# Minibinder design against a bacterial DUF5069 protein

The target was a bacterial protein containing a DUF5069 domain, and the sequence used may represent just one domain of it.

Target sequence: MSEQPLGPTGAICRDLPSPYQPDLTFGLMHLPRFLAKIRKHLRGELPKSYQKNFCRGFDRFLCMHLGVDPQDVVAAVKAHDPDETALFTRLQELFPENVEAAQWNREVTHKGQTEAGREFLAEALTEMGTPERVRDIVCVCDLIDFDEGRIPGYDPVRAAELQGQRQFQSRTPQHQQASRQNQQQQQQ

Starting minibinder, 89 residues: MSLREEVEEQADRHLEQLDEMAESDDEGVREARETIASLRENLTDSPASIKELMEAIRAFRSSGQYQKYKLRQDAKEDGGSGRRRFRYR

Co-folded model of the target and the binder:
Amino acid sequence: MSEQPLGPTGAICRDLPSPYQPDLTFGLMHLPRFLAKIRKHLRGELPKSYQKNFCRGFDRFLCMHLGVDPQDVVAAVKAHDPDETALFTRLQELFPENVEAAQWNREVTHKGQTEAGREFLAEALTEMGTPERVRDIVCVCDLIDFDEGRIPGYDPVRAAELQGQRQFQSRTPQHQQASRQNQQQQQQ
Amino acid sequence: MSLREEVEEQADRHLEQLDEMAESDDEGVREARETIASLRENLTDSPASIKELMEAIRAFRSSGQYQKYKLRQDAKEDGGSGRRRFRYR
């Protein structure tokens, strides 16, 4: 077991595409990241800190936008990796003729921008030891990029040290109620 | 498993989910349930019959009602055990 302390978000993949990155065939943001996560999953290389959300969150939202089952995308990658041409030929068969990429790209960049979403971001950034970053980490896509280091300023080792000092304060019943309510709204 | 059998299983699963959602009294939920149930009941081996059910399933999977249902299921499964810090990855 590595002796290096993990941050409050657990082990971090630093070699995944940004959720902002669209694929070259459909123009769908997040699709390159979803496919990369599938490859890591199939190779046993996806950390546990990513496994609970695998085929959930943005993976699921993209698939709901397309009207597909995330497991059919997993199966396509399993069948064709590493042949990118064959994979994208299969994805063209799975996906609707019009993927409405502009609509999806607008929607995914707005995740986290409701009042409840901003509260979720503020809580996440406080847990990461950077509560002041609410001024420039303004959506979930930004939070992912910040978490994974494409946006600089997150120090997981330092955040873990600070978490030990503040964990008692954040567990008060009043604070827990507010956090649970914000989480439920953000998950919409 | 044949394509027809796969589509039947998908329809049956979503009809169960739609039954769970029916207490919301949402017109979109009722319409999706009626459409999928009718197509499932009348499903044949013809490619057109199978495609029509697949398209109804696709429309449901794209709906806002389905999105909300899946988010509620996630919340139940997560139980508040610190897993919220992984929800965006």
């Amino acid at each position: 077991m590595s002796e290096q302390p993990l941050g409050p978000t657990g082990a971090i993949c630093r070699d995944l595409p940004s959720p902002y990155q669209p694929d070259l065939t459909f123009g769908l943001m997040h699709l390159p990241r979803f496919l990369a996560k599938i490859r890591k999953h199939l190779r046993g290389e996806l950390p546990k800190s990513y496994q609970k959300n695998f085929c959930r969150g943005f993976d699921r939202f993209l698939c709901m936008h397309l009207g597909v089952d995330p497991q059919d995308v997993v199966a396509a990658v399993k069948a064709h990796d590493p042949d990118e041409t064959a994979l994208f030929t299969r994805l063209q068969e799975l996906f609707p003729e019009n993927v409405e990429a502009a609509q999806w790209n607008r929607e995914v960049t707005h995740k986290g921008q409701t009042e409840a979403g901003r509260e979720f971001l503020a809580e996440a950034l406080t847990e990461m030891g950077t509560p002041e970053r609410v001024r420039d980490i303004v959506c979930v896509c930004d939070l992912i990029d910040f978490d994974e280091g494409r946006i600089p300023g997150y120090d997981p080792v330092r955040a873990a040290e600070l978490q030990g000092q503040r964990q008692f304060q954040s567990r008060t019943p009043q604070h827990q109620q507010a956090s649970r309510q914000n989480q439920q709204q953000q998950q919409q | 498993m044949s394509l027809r059998e796969e589509v039947e299983e998908q329809a049956d699963r979503h009809l169960e989910q739609l039954d769970e959602m029916a207490e919301s009294d949402d017109e979109g939920v009722r319409e999706a349930r009626e459409t999928i149930a009718s197509l499932r009941e009348n499903l044949t081996d013809s490619p057109a019959s199978i495609k029509e059910l697949m398209e109804a399933i696709r429309a449901f999977r794209s709906s806002g009602q389905y999105q909300k249902y899946k988010l509620r299921q996630d919340a139940k499964e997560d139980g508040g055990s610190g897993r919220r810090r992984f929800r965006y990855r």

The site had two parts. The binder's helices lay against a target surface running from Arg56 and Arg60 through Met64 and Gly67 to Asp69 and Leu94. The binder's C-terminal tail reached a second patch, where the target's hydrophobic Phe120, Leu143 and Ile144 were joined by polar Thr9, Ser49 and Asp147.

All structures were computed, and every change in binding reflects how a structure prediction model rated a variant's interface, with nothing measured. Each variant was made from, and compared with, the best design up to that point, called the baseline.

## Tyr88 to Trp

The binder's Tyr88, in the tail, was replaced with tryptophan. The tyrosine had rested against the target's Phe120, Leu143, Ile144 and Asp147, and was hydrogen bonded to Asp147.

The variant was expected to be a stronger binder and became the baseline. Trp88 kept those interactions and also reached the target's Thr9 and Ala124. The larger indole probably covered more of the hydrophobic patch while still offering a hydrogen bond donor to the aspartate.

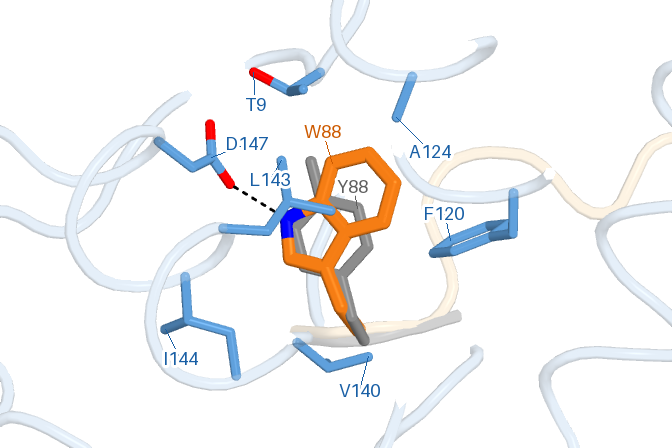
Tyr88 to Trp, with the old side chain in gray, the new one in orange and target residues, including Thr9, Phe120, Ala124, Leu143, Ile144 and Asp147, in blue. In every panel, a dashed line is a polar contact in that particular model; only those that persist from model to model count as bonds in the text.

## Ser63 to Leu

Ser63, in the loop between the binder's third and fourth helices, only grazed the target's Met64. It was changed to leucine.

The calculation strongly disfavored this variant, and it was dropped. The model could not place the binder with confidence, so there were no new contacts to interpret. One possibility is that the connecting loop needed a small or polar residue to hold its shape.

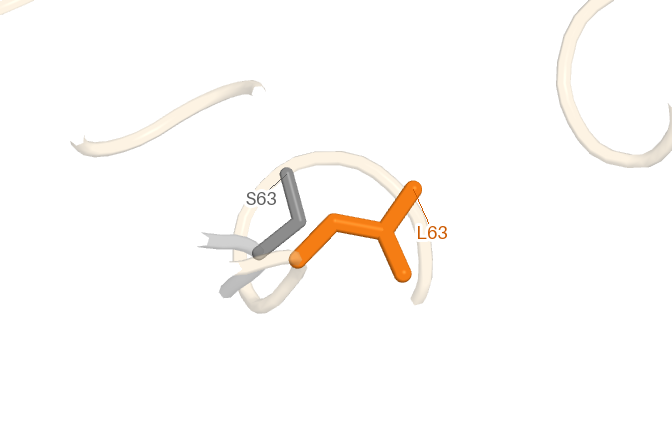
Ser63 to Leu, with no target residue near enough to be drawn.

## Lys70 to Gln

Glutamine replaced Lys70 in the binder's fourth helix. The lysine had lain against the target's Arg60, putting positive charges close together.

This variant was expected to be a much stronger binder, and it took over as the baseline. Gln70 still leaned on Arg60 but carried no charge, so relief of repulsion was the likely benefit. The gain came even though a salt bridge between the binder's Asp78 and the target's Lys52 disappeared.

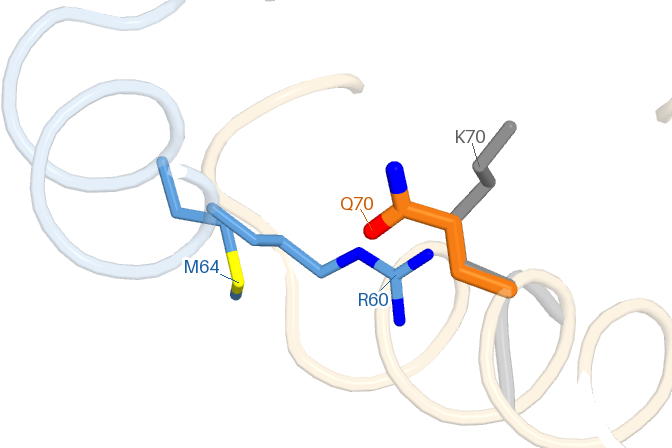
Lys70 to Gln beside the target's Arg60 and Met64.

## Trp88 to Tyr

With Gln70 in place, the binder's Trp88 was changed back to tyrosine. The tryptophan had spanned the target's Thr9, Phe120, Ala124, Leu143, Ile144 and Asp147, with a hydrogen bond to the last.

A much weaker binder was expected, so Trp88 stayed. Tyrosine kept the bond to Asp147 but no longer reached Thr9 or Ala124. The binder also shifted on the target, and its Phe86 lost touch with the target's Pro8. Since both rings made the hydrogen bond, tryptophan's advantage probably lay in its size and shape.

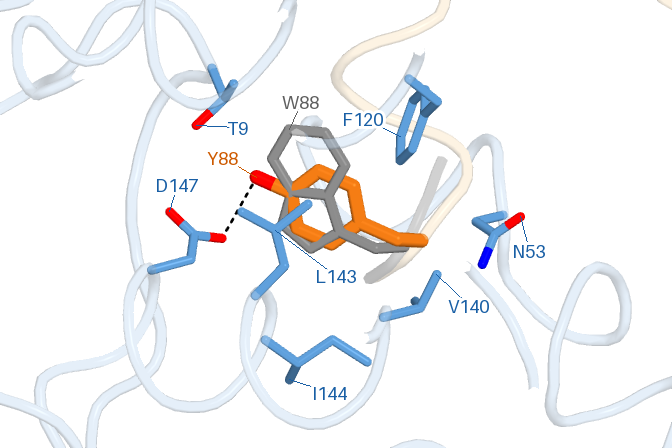
Trp88 to Tyr among target residues including Thr9, Phe120, Leu143, Ile144 and Asp147.

## Ser81 to Asn

Ser81, early in the binder's tail, had marginal contact with the target's Lys52 and was exchanged for asparagine.

The calculation showed no real preference, and the baseline was retained. Asn81 had no lasting contact with the target. Trading one small polar residue for another at the edge of the site apparently mattered little.

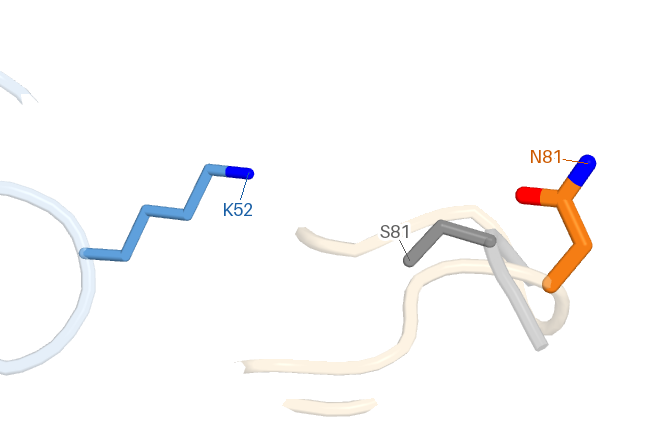
Ser81 to Asn near the target's Lys52.

## Gln10 to Tyr

In the binder's first helix, Gln10 was changed to tyrosine. The glutamine had just brushed the target's Asp72.

The variant was heavily disfavored by the calculation and was not kept. No reliable binding arrangement emerged, leaving the cause uncertain. A bulky aromatic ring may have fitted poorly beside this acidic stretch of the target, where a flexible amide could be accommodated.

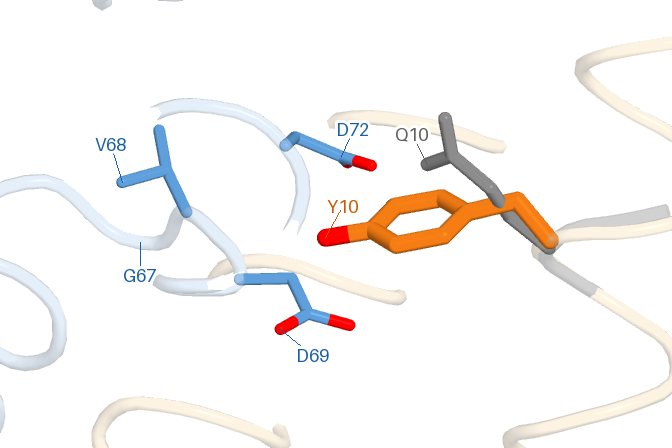
Gln10 to Tyr, with the variant overlaid on the baseline's pose, near the target's Gly67, Val68, Asp69 and Asp72.

## Leu3 to Lys

Leu3, near the start of the binder's first helix, made no consistent contact with the target. Lysine was put in its place.

The calculation favored the substitution, which was carried into the baseline. Lys3 formed no consistent contact either, so the contacts did not explain the gain. A long-range attraction to acidic target residues such as Glu93 was conceivable, but no salt bridge was seen.

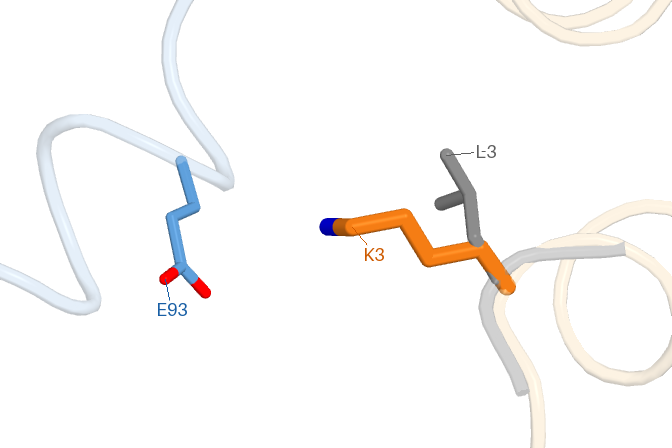
Leu3 to Lys, shown with the target's Glu93.

## Met54 to Gln, Arg87 to Ser and Trp88 to Pro

This variant combined Met54 to Gln in the binder's third helix with Arg87 to Ser and Trp88 to Pro in its tail. Met54 had no stable target contact. Arg87 lay against the target's Phe120 and bonded to Asn53 through its own backbone, while Trp88 covered the hydrophobic patch and bonded to Asp147.

The combination was expected to be a far weaker binder and was set aside. Gln54 grazed the target's Glu100, and Ser87 kept the backbone bond but lost Phe120. Pro88 touched only Leu143 and Ile144. The binder moved, and the backbone of its Arg89 lost a hydrogen bond to the target's Arg33. Removing the indole was a plausible contributor, but this variant alone could not separate the substitutions.

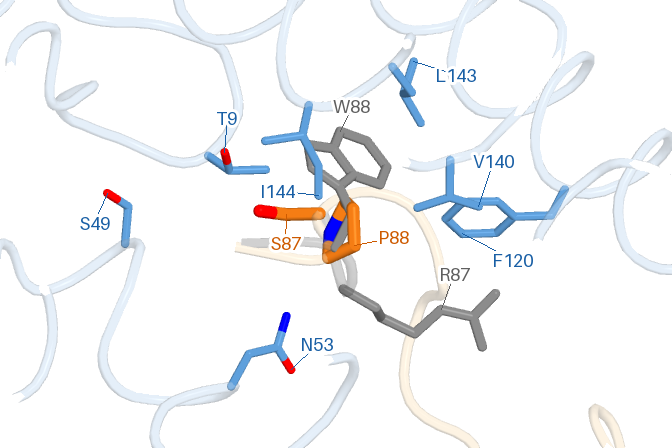
Trp88 to Pro and Arg87 to Ser, with target residues including Asn53, Phe120, Leu143 and Ile144.

## Trp88 to Pro

Proline was next placed at binder position 88 on its own. In the baseline, Trp88 contacted the target's Phe120, Ala124, Leu143 and Ile144 and hydrogen bonded to Asp147.

The result was expected to be a weaker binder, and tryptophan was retained. Pro88 still found hydrophobic partners in the target's Phe120, Val140, Leu143 and Ile144, but lost Ala124 and Asp147. Like tyrosine, it probably filled the patch less well than the indole, and it also lacked a hydrogen bond donor. The penalty was smaller than in the combined variant, suggesting that proline accounted for only part of that loss.

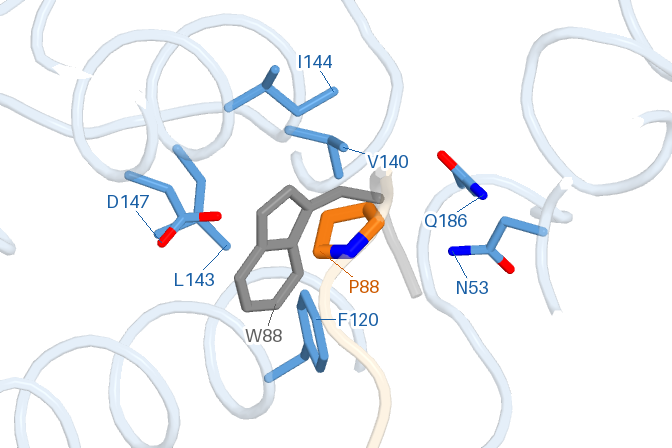
Trp88 to Pro, with target residues including Phe120, Val140, Leu143, Ile144 and Asp147.

## Arg87 to Ser

The binder's Arg87 was also changed to serine alone. It had contacted the target's Phe120 and made a backbone hydrogen bond to Asn53.

Predicted binding was essentially unchanged, and the baseline stood. Ser87 gave up Phe120 but preserved the bond to Asn53, which did not need a particular side chain. The additional loss in the combined variant may therefore have come from Gln54 or from the substitutions acting together.

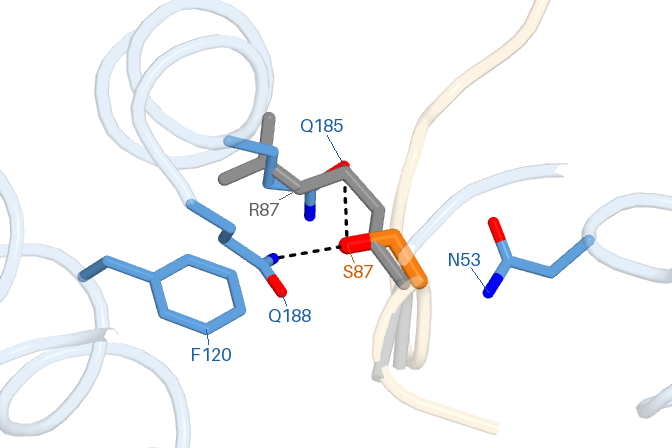
Arg87 to Ser, with target residues including Asn53 and Phe120.

## Gly82 to Ser

Serine replaced Gly82, a residue in the binder's tail with no regular target contact.

The calculation neither favored nor disfavored this variant, so glycine stayed. Ser82 also remained clear of the target. Farther along the tail, Phe86 picked up the target's Ser49 and Trp88 picked up Thr9, but these extra contacts brought no evident benefit.

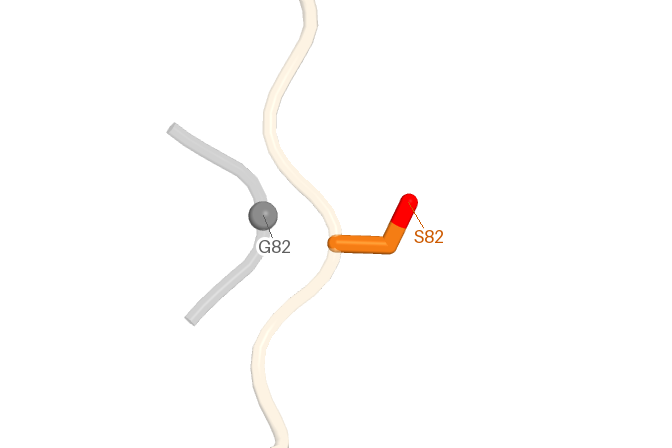
Gly82 to Ser, with no target residue within drawing range.

## Arg58 to Gln, Leu71 to Asp and Asp74 to Glu

Here Arg58 in the binder's third helix became glutamine, while Leu71 and Asp74 in the fourth became aspartate and glutamate. Arg58 had lain against the target's Gly67 and Pro96 and hydrogen bonded to the backbone of Leu94. Leu71 scarcely reached the target's Arg60, and Asp74 formed salt bridges with Arg56 and Arg60.

The set was disfavored by the calculation and was not adopted. Gln58 kept only the Gly67 contact. Asp71 gained a salt bridge to Arg60, while Glu74 touched both arginines but bridged only to Arg60. The lost interactions with Leu94, Pro96 and Arg56 may have outweighed the new charge pair, although no single substitution could be blamed.

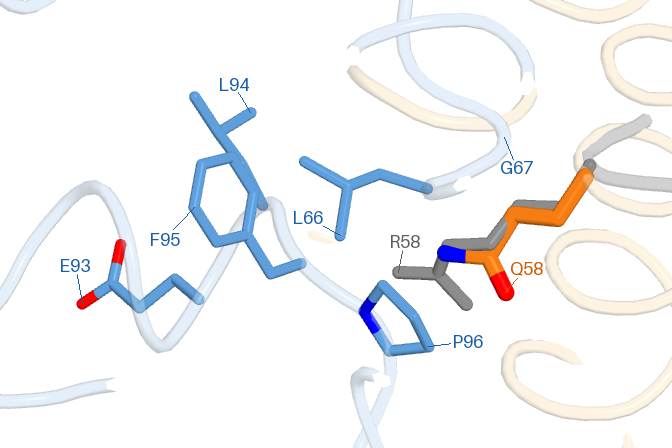
Arg58 to Gln, with target residues including Gly67, Leu94, Phe95 and Pro96.

## Arg85 to Gln

Arg85 in the binder's tail touched the target's Thr9 and formed a salt bridge with Glu127. It was replaced with glutamine.

The variant was expected to bind about as well as the baseline, which was kept. Gln85 held on to neither partner. The salt bridge thus appeared dispensable, perhaps because a charge pair on a flexible tail gains little over contact with water.

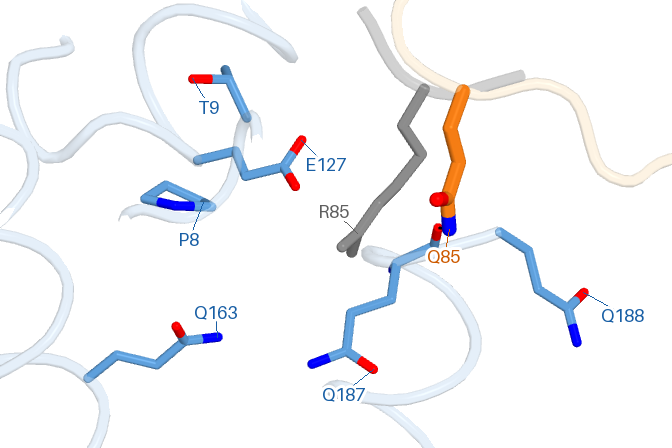
Arg85 to Gln, with target residues including Pro8, Thr9 and Glu127.

## Arg58 to Asn

The binder's Arg58 was changed to asparagine with no other substitution. The arginine had contacted the target's Gly67 and Pro96 and bonded to the Leu94 backbone.

The calculation disfavored this by a wide margin, and arginine remained. The binder settled into a different position, with Asn58 only skimming the target's Gln103. The binder's Arg61 left the target's Gly67 for His65 and Glu107, and its Arg13 lost the salt bridge to Asp69. Asparagine was probably too short to reach the backbone group that had helped hold the helices in place.

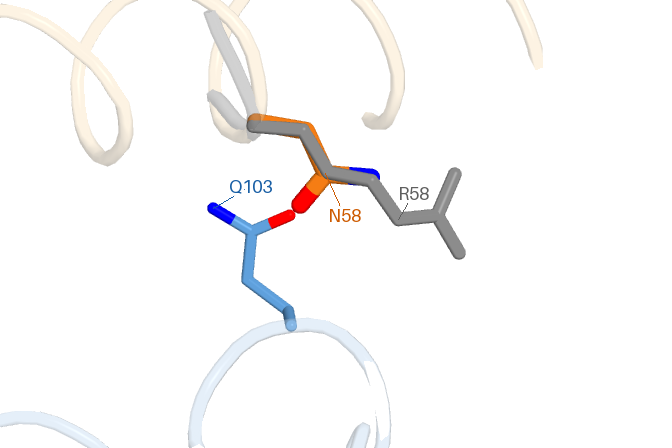
Arg58 to Asn near the target's Gln103, with the baseline binder overlaid on the variant's pose.

## Arg58 to Val

Valine, a small hydrophobic residue, was then tried in place of the binder's Arg58 and its contacts with the target's Gly67, Leu94 and Pro96.

This variant was also expected to be a much weaker binder and was discarded. The binder slid in a similar way: Val58 barely met the target's Gln103, Arg61 turned to His65 and Glu107, and Arg13 parted from Asp69. With polar and nonpolar replacements behaving alike, the position seemed to depend on arginine's reach and hydrogen-bonding tip. That reading also fitted the contacts lost by Gln58.

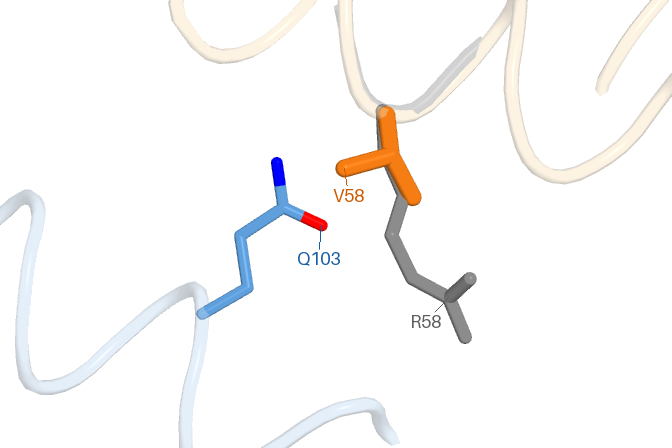
Arg58 to Val near the target's Gln103, with the baseline binder overlaid on the variant's pose.

## His14 to Gln, Leu71 to Tyr and Phe86 to Glu

This variant changed His14 in the binder's first helix to glutamine, Leu71 in the fourth to tyrosine and Phe86 in the tail to glutamate. His14 had no persistent target contact, Leu71 grazed the target's Arg60, and Phe86 rested on Thr9.

The calculation favored the combination, and all three substitutions were kept. Gln14 and Tyr71 made no steady contact, and Glu86 only brushed the target's Ser49 and Asn53. However, the binder shifted. Its Gln10 gained a hydrogen bond to the target's Asp72, Arg58 added one to the Phe95 backbone, and Trp88 touched Thr9, while Arg61 lost its bond to the Gly67 backbone. The benefit may have come from this reseating, and it could not be assigned to any one substitution.

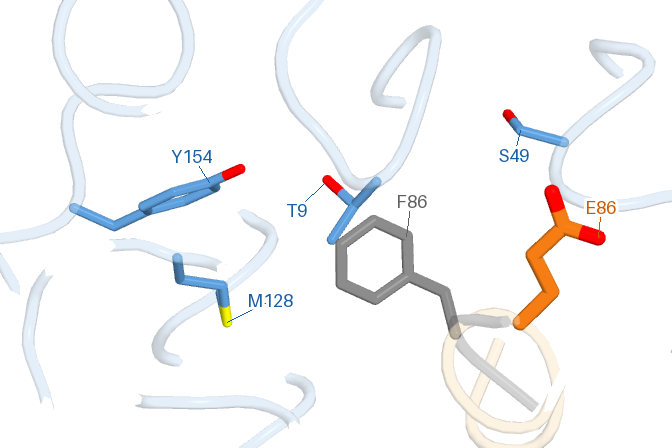
Phe86 to Glu, with the target's Thr9, Ser49, Met128 and Tyr154.

## The resulting design

That last variant was the best overall. It differed from the start by Leu3 to Lys, His14 to Gln, Lys70 to Gln, Leu71 to Tyr, Phe86 to Glu and Tyr88 to Trp. Its interface was predicted with confidence, and it was expected to be a much stronger binder than the starting design.

Final sequence: MSKREEVEEQADRQLEQLDEMAESDDEGVREARETIASLRENLTDSPASIKELMEAIRAFRSSGQYQKYQYRQDAKEDGGSGRRRERWR

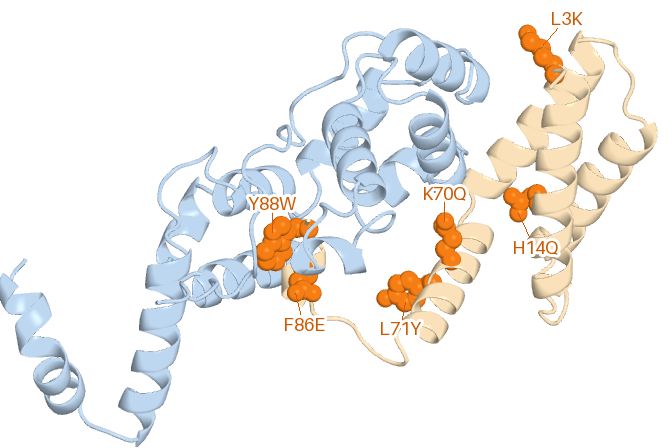
The whole final complex, with the target in pale blue, the binder in pale orange and side chains that differ from the start as orange spheres.

## What the target wants from a binder

The predictions favored tryptophan at binder position 88, covering the target's Phe120, Ala124, Leu143 and Ile144 while bonding to Asp147. They favored arginine at 58, long enough to reach the target's backbone at Leu94 and Phe95. At 70, beside the target's Arg60, they strongly preferred neutral glutamine to lysine.

Other binder residues supported the modelled interface without being tested individually. Asp74, Glu77 and Asp78 paired with the target's Arg56, and Arg13 paired with Asp69 and Asp72. The terminal Arg89 bonded to the target's Thr9, Ala11, Arg33, Lys37 and Ser49 and formed a salt bridge with Asp147. By contrast, binder positions 81, 82, 85 and 87 tolerated the small or polar replacements tried, and lysine at 3 was favored for unclear reasons.

The calculations argued against smaller rings at 88, shorter side chains at 58, positive charge facing the target's Arg60, and bulky replacements such as tyrosine at 10 or leucine at 63, even where the original residue hardly touched the target.